Engineer: The target is 2-oxo-4-hydroxy-4-carboxy-5-ureidoimidazoline decarboxylase from Didymodactylos carnosus.

Target sequence: MTHSLTEINSLTEDEFVLLFGSIYEKTPSIAQQTWISCPFKSLTDLHEHMVDVVNHLSNDDKLKLIRSHPDLGSRMKMSSESVNEQSSLGLDRLTPDEYKQFQQINDEYKQKFGIPFICAVKHHKTREAILRAYEERLKHDTIDKEIEQALIEINQIAKFRLMDLVQE

Starting binder: NEFENETEEERAERFARFIERMEETFFELVEAYYEMGGELDLSEEELEALTPSQQLEFINFFRDYFAQ

Predicted structure:
């Protein structure tokens, strides 16, 4: 379900934040600050304003934003009892062995870099591609590269979420 | 332009209809998730009690991983 830019540009601050406040996990202030730049000319314009708000966050607030996003394993939660029935879920759900593997990888990444592993799943399209991307990122030798990459992934997740709400 | 003569009451009603359509979308995605064999750690009563913001969080979750 999408909205035209004319509809979006007519929203009050509170309505705008209700609609867009979850684009960035647990950080509705990004939507609040973005609303100040209304009216928006396009989906790209709206997204670029959000990215600009993120880019101007302090280093502490950037880390808060990154740490507020769930790592890949936690976003794919199932009860332990239902994991045995997972064969009916197809490509979109993890097997018990894959879930355990992702938890171990998330723990390794967090131990090395001190931040969650954030990945825009729609870019990678398969579980195998996500695992390959994780292995490549784990090879990086500086936390600064991974902070920059995490923000890139967060902004890409935001773009896909906007595409689900905004009529191009 | 299409809203230039809209009253405040008309605007609020338009937004309320959006919230209703969003709720319909939420429950459609929940049903699709169940049909795929997924489970949620929420009762029917708890699902019906979610706020619009919580429903959007689930819509974003479903669309990140399941909808295409």

Analyst: All structures and binding effects here come from computer models, and none is measured.

Engineer: The first step combines F3S, Y65F and F66Y in the binder. What happens?

Analyst: Predicted affinity decreases. Originally, loop residue F3 rests against the target's T6 and E7. In helix 3, Y65 meets target L72, M76 and V121, while F66 has no stable partner. The variant cannot be placed reliably, and no single mutation can be blamed.

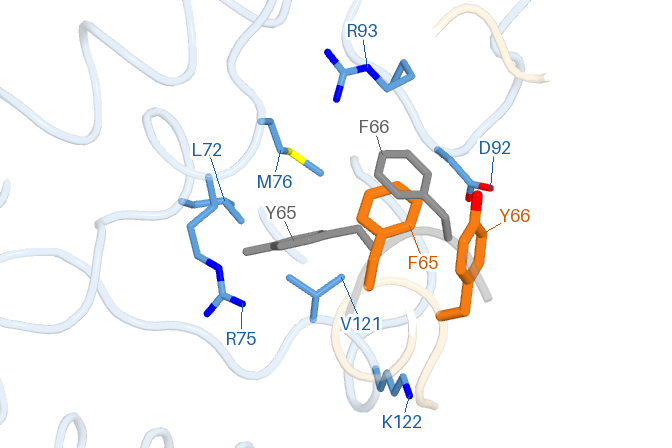
F66Y and Y65F overlaid on the earlier pose near target L72, M76 and V121, with old side chains gray, new ones orange and target residues blue. Dashes in these pictures mark polar contacts in a single prediction; the text counts only contacts that most of the models share.

Engineer: What about R21Y, F61R and Y65S on the starting design?

Analyst: That ranks far worse. Binder R21, in helix 1, lay against target M1, and F61, in helix 3, against R75. The new pose is uncertain, but an arginine beside R75 could be repelled, and serine would remove most of Y65's packing surface.

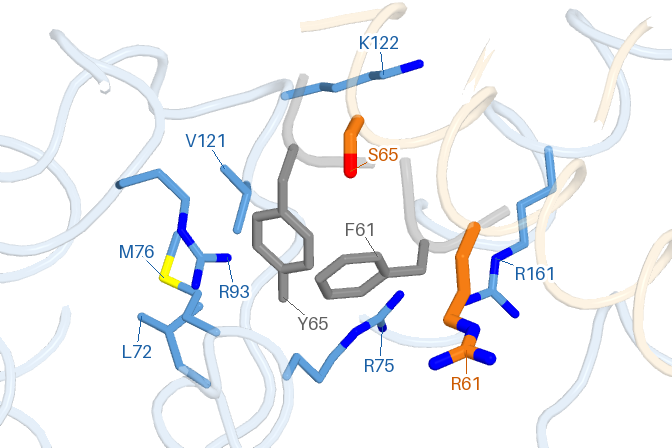
Y65S and F61R overlaid on the earlier pose near target M76, R75 and V121.

Engineer: And F3Y alone?

Analyst: The predicted effect is negative. Tyrosine only adds a hydroxyl to the ring beside target T6 and E7. With no dependable pose for the variant, the reason stays unclear.

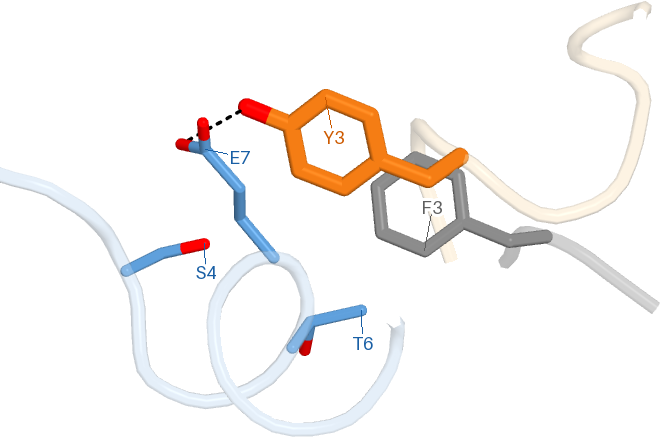
F3Y beside target S4, T6 and E7.

Engineer: How does F3W do alongside R63H?

Analyst: The pair is predicted to diminish binding sharply. Tryptophan enlarges the ring at position 3, and histidine shortens R63, a helix 3 residue that touched target D164 and made a backbone hydrogen bond with K122. Either could matter, as the model settles on no convincing arrangement.

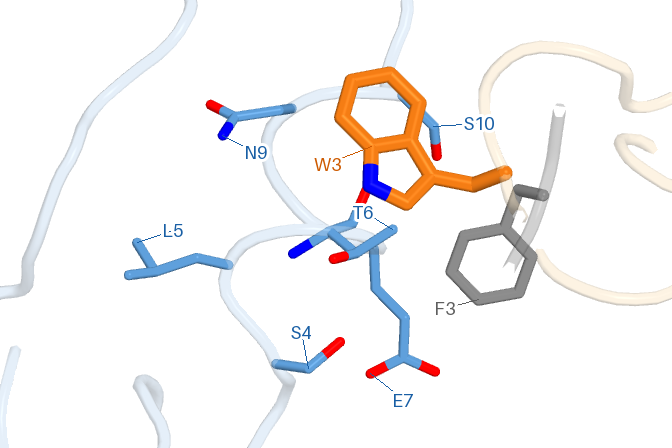
F3W overlaid on the earlier pose near target T6, E7 and S10.

Engineer: What does L56M do in helix 3?

Analyst: Predicted affinity increases. Leucine sat against target L18 and L19, whereas methionine meets L165 as the binder repositions. Binder R11 also gains a hydrogen bond to the backbone of target S10. A longer, flexible hydrophobic chain may fit better among these leucines. M56 joins the running best.

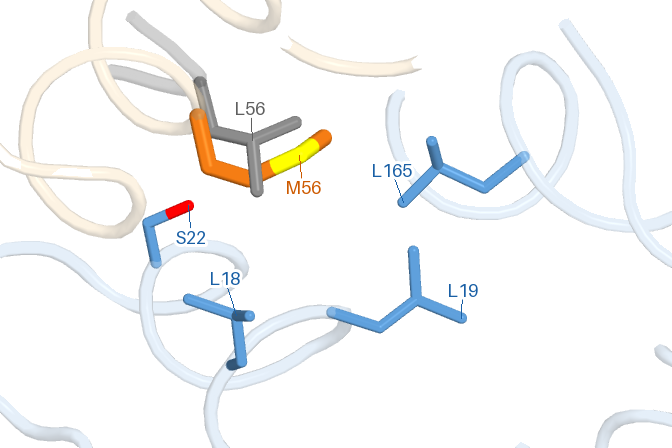
L56M among target L18, L19, S22 and L165.

Engineer: And N60H, a turn further along?

Analyst: The binder is more likely to bind, by the model. Asparagine hydrogen-bonded to target S22 and touched R161. In an adjusted pose, histidine keeps both and adds packing against S22 and L165, so its ring seems to supply surface without sacrificing the polar bond. H60 is carried forward.

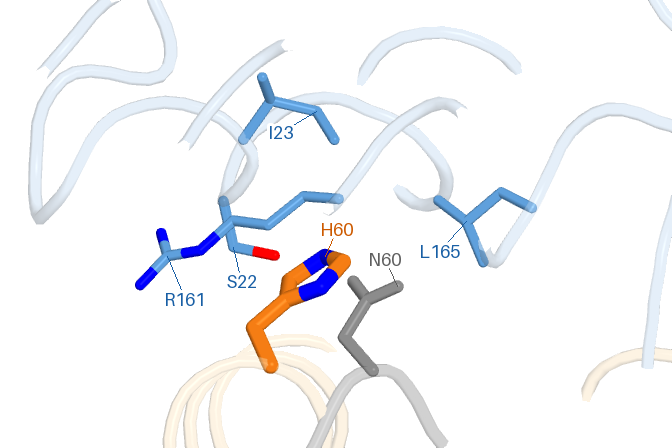
N60H beside target S22, R161 and L165.

Engineer: What follows from H60E with F66Y?

Analyst: The predicted effect is strongly negative. Glutamate replaces the ring that met target S22, R161 and L165. Binder F66 had by now found target Y99 and a backbone hydrogen bond with D92. Losing the histidine's packing is a plausible cause, but the variant's placement is unreliable and the mutations are not separated.

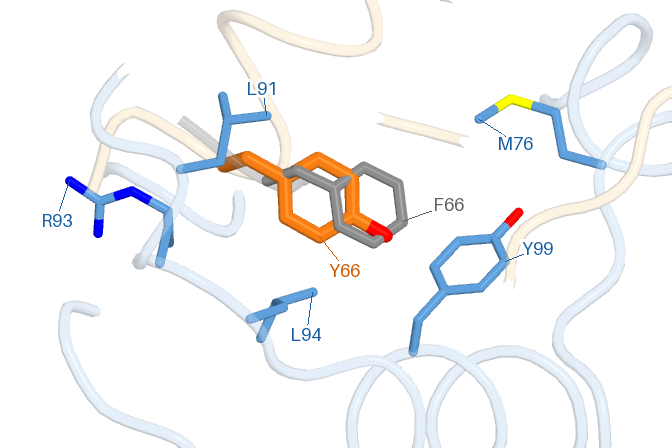
F66Y overlaid on the earlier pose near target R93, L94 and Y99.

Engineer: How about Q55K, also in helix 3?

Analyst: It ranks worse. Neither glutamine nor lysine holds a lasting contact with the target. The binder moves, but the contacts don't explain the loss.

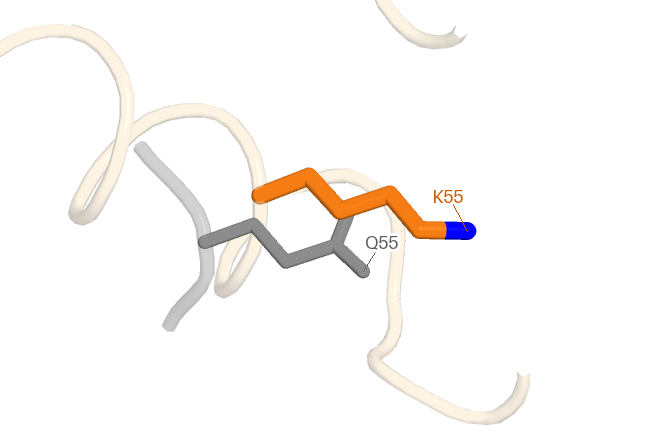
Q55K, with no target residue close enough to draw.

Engineer: What does F3E give?

Analyst: Predicted affinity falls. Glutamate still touches target T6 and E7, but it trades a hydrophobic ring for a negative charge next to E7, which probably makes those contacts less favorable.

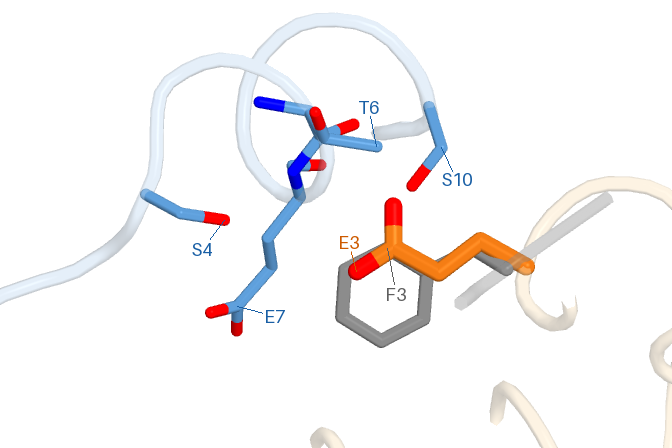
F3E beside target T6, E7 and S10.

Engineer: And L29W, in helix 1?

Analyst: The design is less likely to bind, by the model. Neither residue consistently reaches the target. The pose changes, with binder R63 forming a salt bridge to target D164 and binder Y65 gaining packing and a backbone hydrogen bond with K77. Those gains leave the decline unexplained, and show that added contacts need not improve a design.

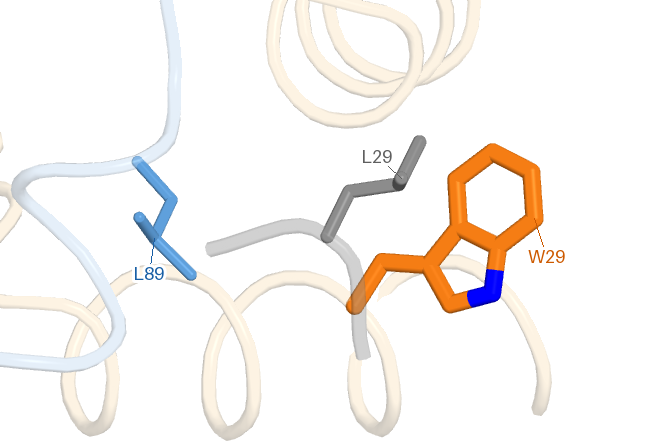
L29W near target L89.

Engineer: The next step pairs L42N with Y65W.

Analyst: Predicted affinity decreases steeply. Binder L42, in a loop, leaned on target R75. In the running best, Y65 lies against target L94, Y99, F102 and V121, with a backbone hydrogen bond to L94. A smaller polar residue at 42 or a bulkier ring at 65 could disturb this, but no trustworthy pose emerges to tell which.

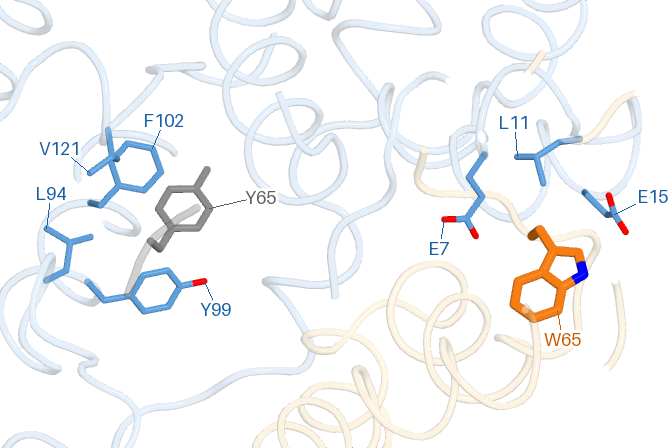
Y65W overlaid on the earlier pose near target L94, Y99, F102 and V121.

Engineer: What about R11Q and F15Y, both in helix 1?

Analyst: Together they rank much worse. R11 had a salt bridge to target E15, while neutral glutamine only grazes T12. Tyrosine retains F15's contacts with target E15 and L18 but loses L11. As the binder shifts, its R14 leaves target S10 to pair with E15, and its I19 comes away from L18. The lost charge and the thinner hydrophobic packing may both contribute.

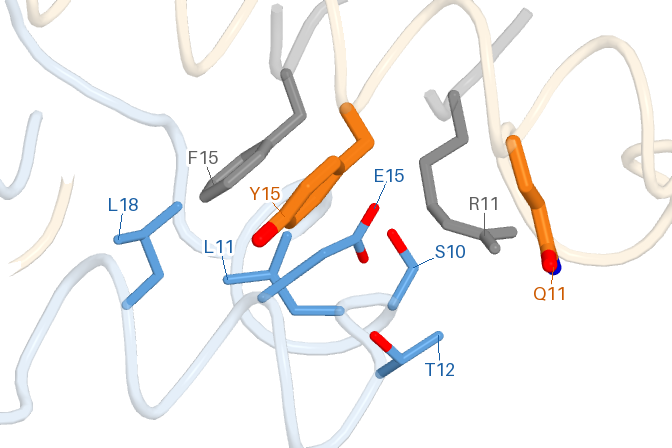
F15Y and R11Q near target L11, T12, E15 and L18.

Engineer: And R21F?

Analyst: It is predicted to diminish binding. Phenylalanine settles against target M1, which the arginine by now only brushed. Binder R14 also gains contact with target E7, and Y65 with L72. However, R14 loses its hydrogen bond to target S10 and binder P52 leaves L18, and those losses may outweigh the gains.

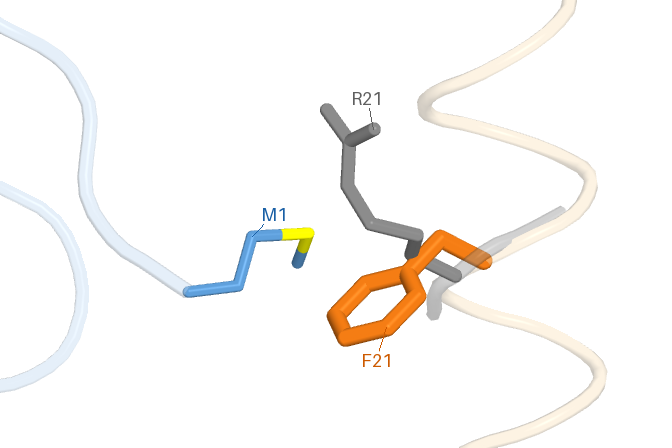
R21F beside target M1.

Engineer: How do M22I, D64E and Y65W fare together?

Analyst: The predicted effect is positive. In helix 1, isoleucine keeps the methionine's contact with target M1 and adds L18. In helix 3, the longer glutamate preserves the salt bridge to target R161. The binder shifts, and W65 gives up the tyrosine's site around target L94, only skimming K77 and R93. Extra hydrophobic packing at 22 might help, but no mutation can be credited alone. All three enter the running best, so Y65W is tolerable in this company, whatever happened alongside L42N.

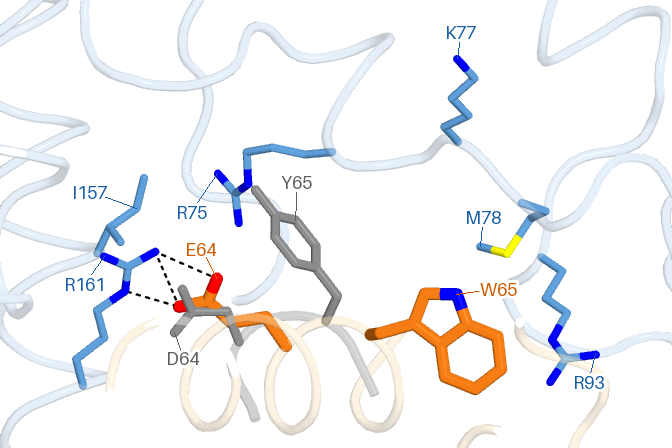
Y65W and D64E near target K77, R93 and R161, with the old binder overlaid on the new pose.

Engineer: What about E2P, in the opening loop?

Analyst: It ranks about the same. Proline touches target T6, where glutamate had no regular partner, and binder M56 picks up target L19. Meanwhile, binder F3 loses T6 and E7, and R11 loses its bond to the S10 backbone. The exchanges appear to cancel, and E2 stays.

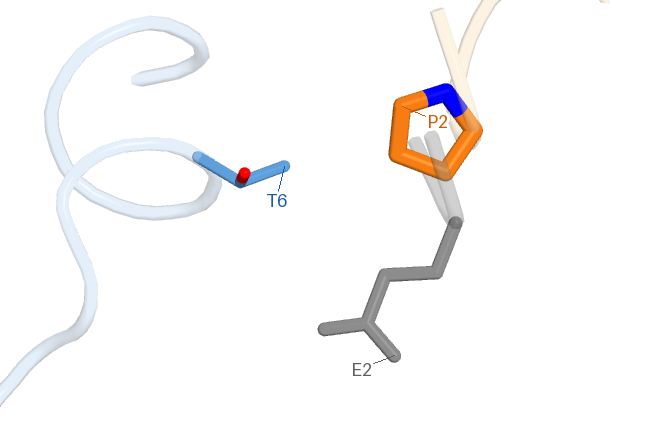
E2P beside target T6.

Engineer: And F18M with E44D?

Analyst: That is predicted to boost binding. In helix 1, F18 touched target H3, L18 and L19, while methionine keeps only H3. Position 44, in helix 2, has no persistent target contact either way. Binder Q68 gains packing against target M76, but the contacts do not clearly explain the improvement or assign it to either mutation. Both are kept.

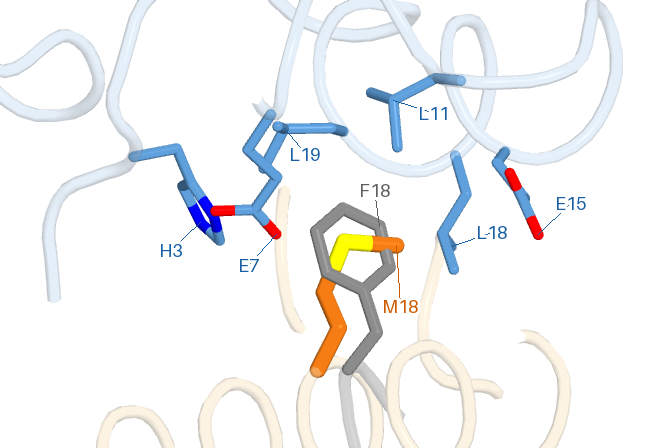
F18M near target H3, L18 and L19.

Engineer: Which design is best overall?

Analyst: That last one, carrying F18M, M22I, E44D, L56M, N60H, D64E and Y65W. It ranks far better than the start, and its interface is modelled with confidence.

Final binder: NEFENETEEERAERFARMIERIEETFFELVEAYYEMGGELDLSDEELEALTPSQQMEFIHFFREWFAQ

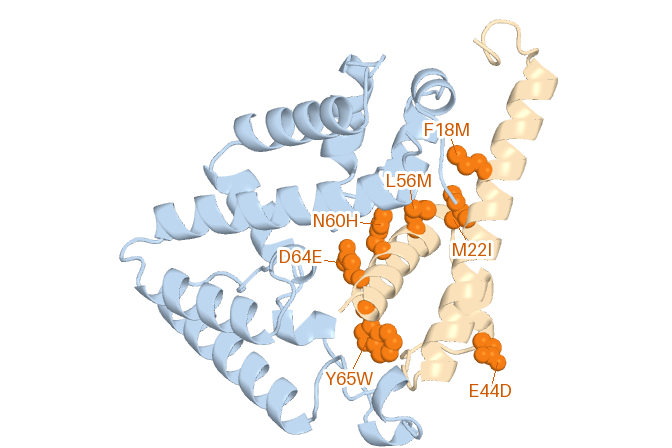
The final complex, with the target pale blue, the binder pale orange and side chains that differ from the start as orange spheres.

Engineer: So what does this target want from a binder?

Analyst: The predictions favor hydrophobic cover for target L18, supplied by binder F15, I22 and P52, and a flexible methionine at 56 reaching target M1 and L165. At 60 they favor histidine, which hydrogen-bonds to target S22 while packing against R161 and L165. M56 and H60 have the clearest support, since each improved the ranking alone.

Around these, the modelled interface pairs opposite charges: binder R11 with target E15, and binder E64 with target R75 and R161. Binder R11 and R14 hydrogen-bond to target S10, and Q68 to the backbone of R75. Phenylalanine is preferred at 3, against target T6, E7 and S10.

The predictions argue against tyrosine or glutamate at 3, phenylalanine at 21, and the off-interface mutations Q55K and L29W. They also discourage giving up R11 or H60, though those losses appear only in combination with other mutations.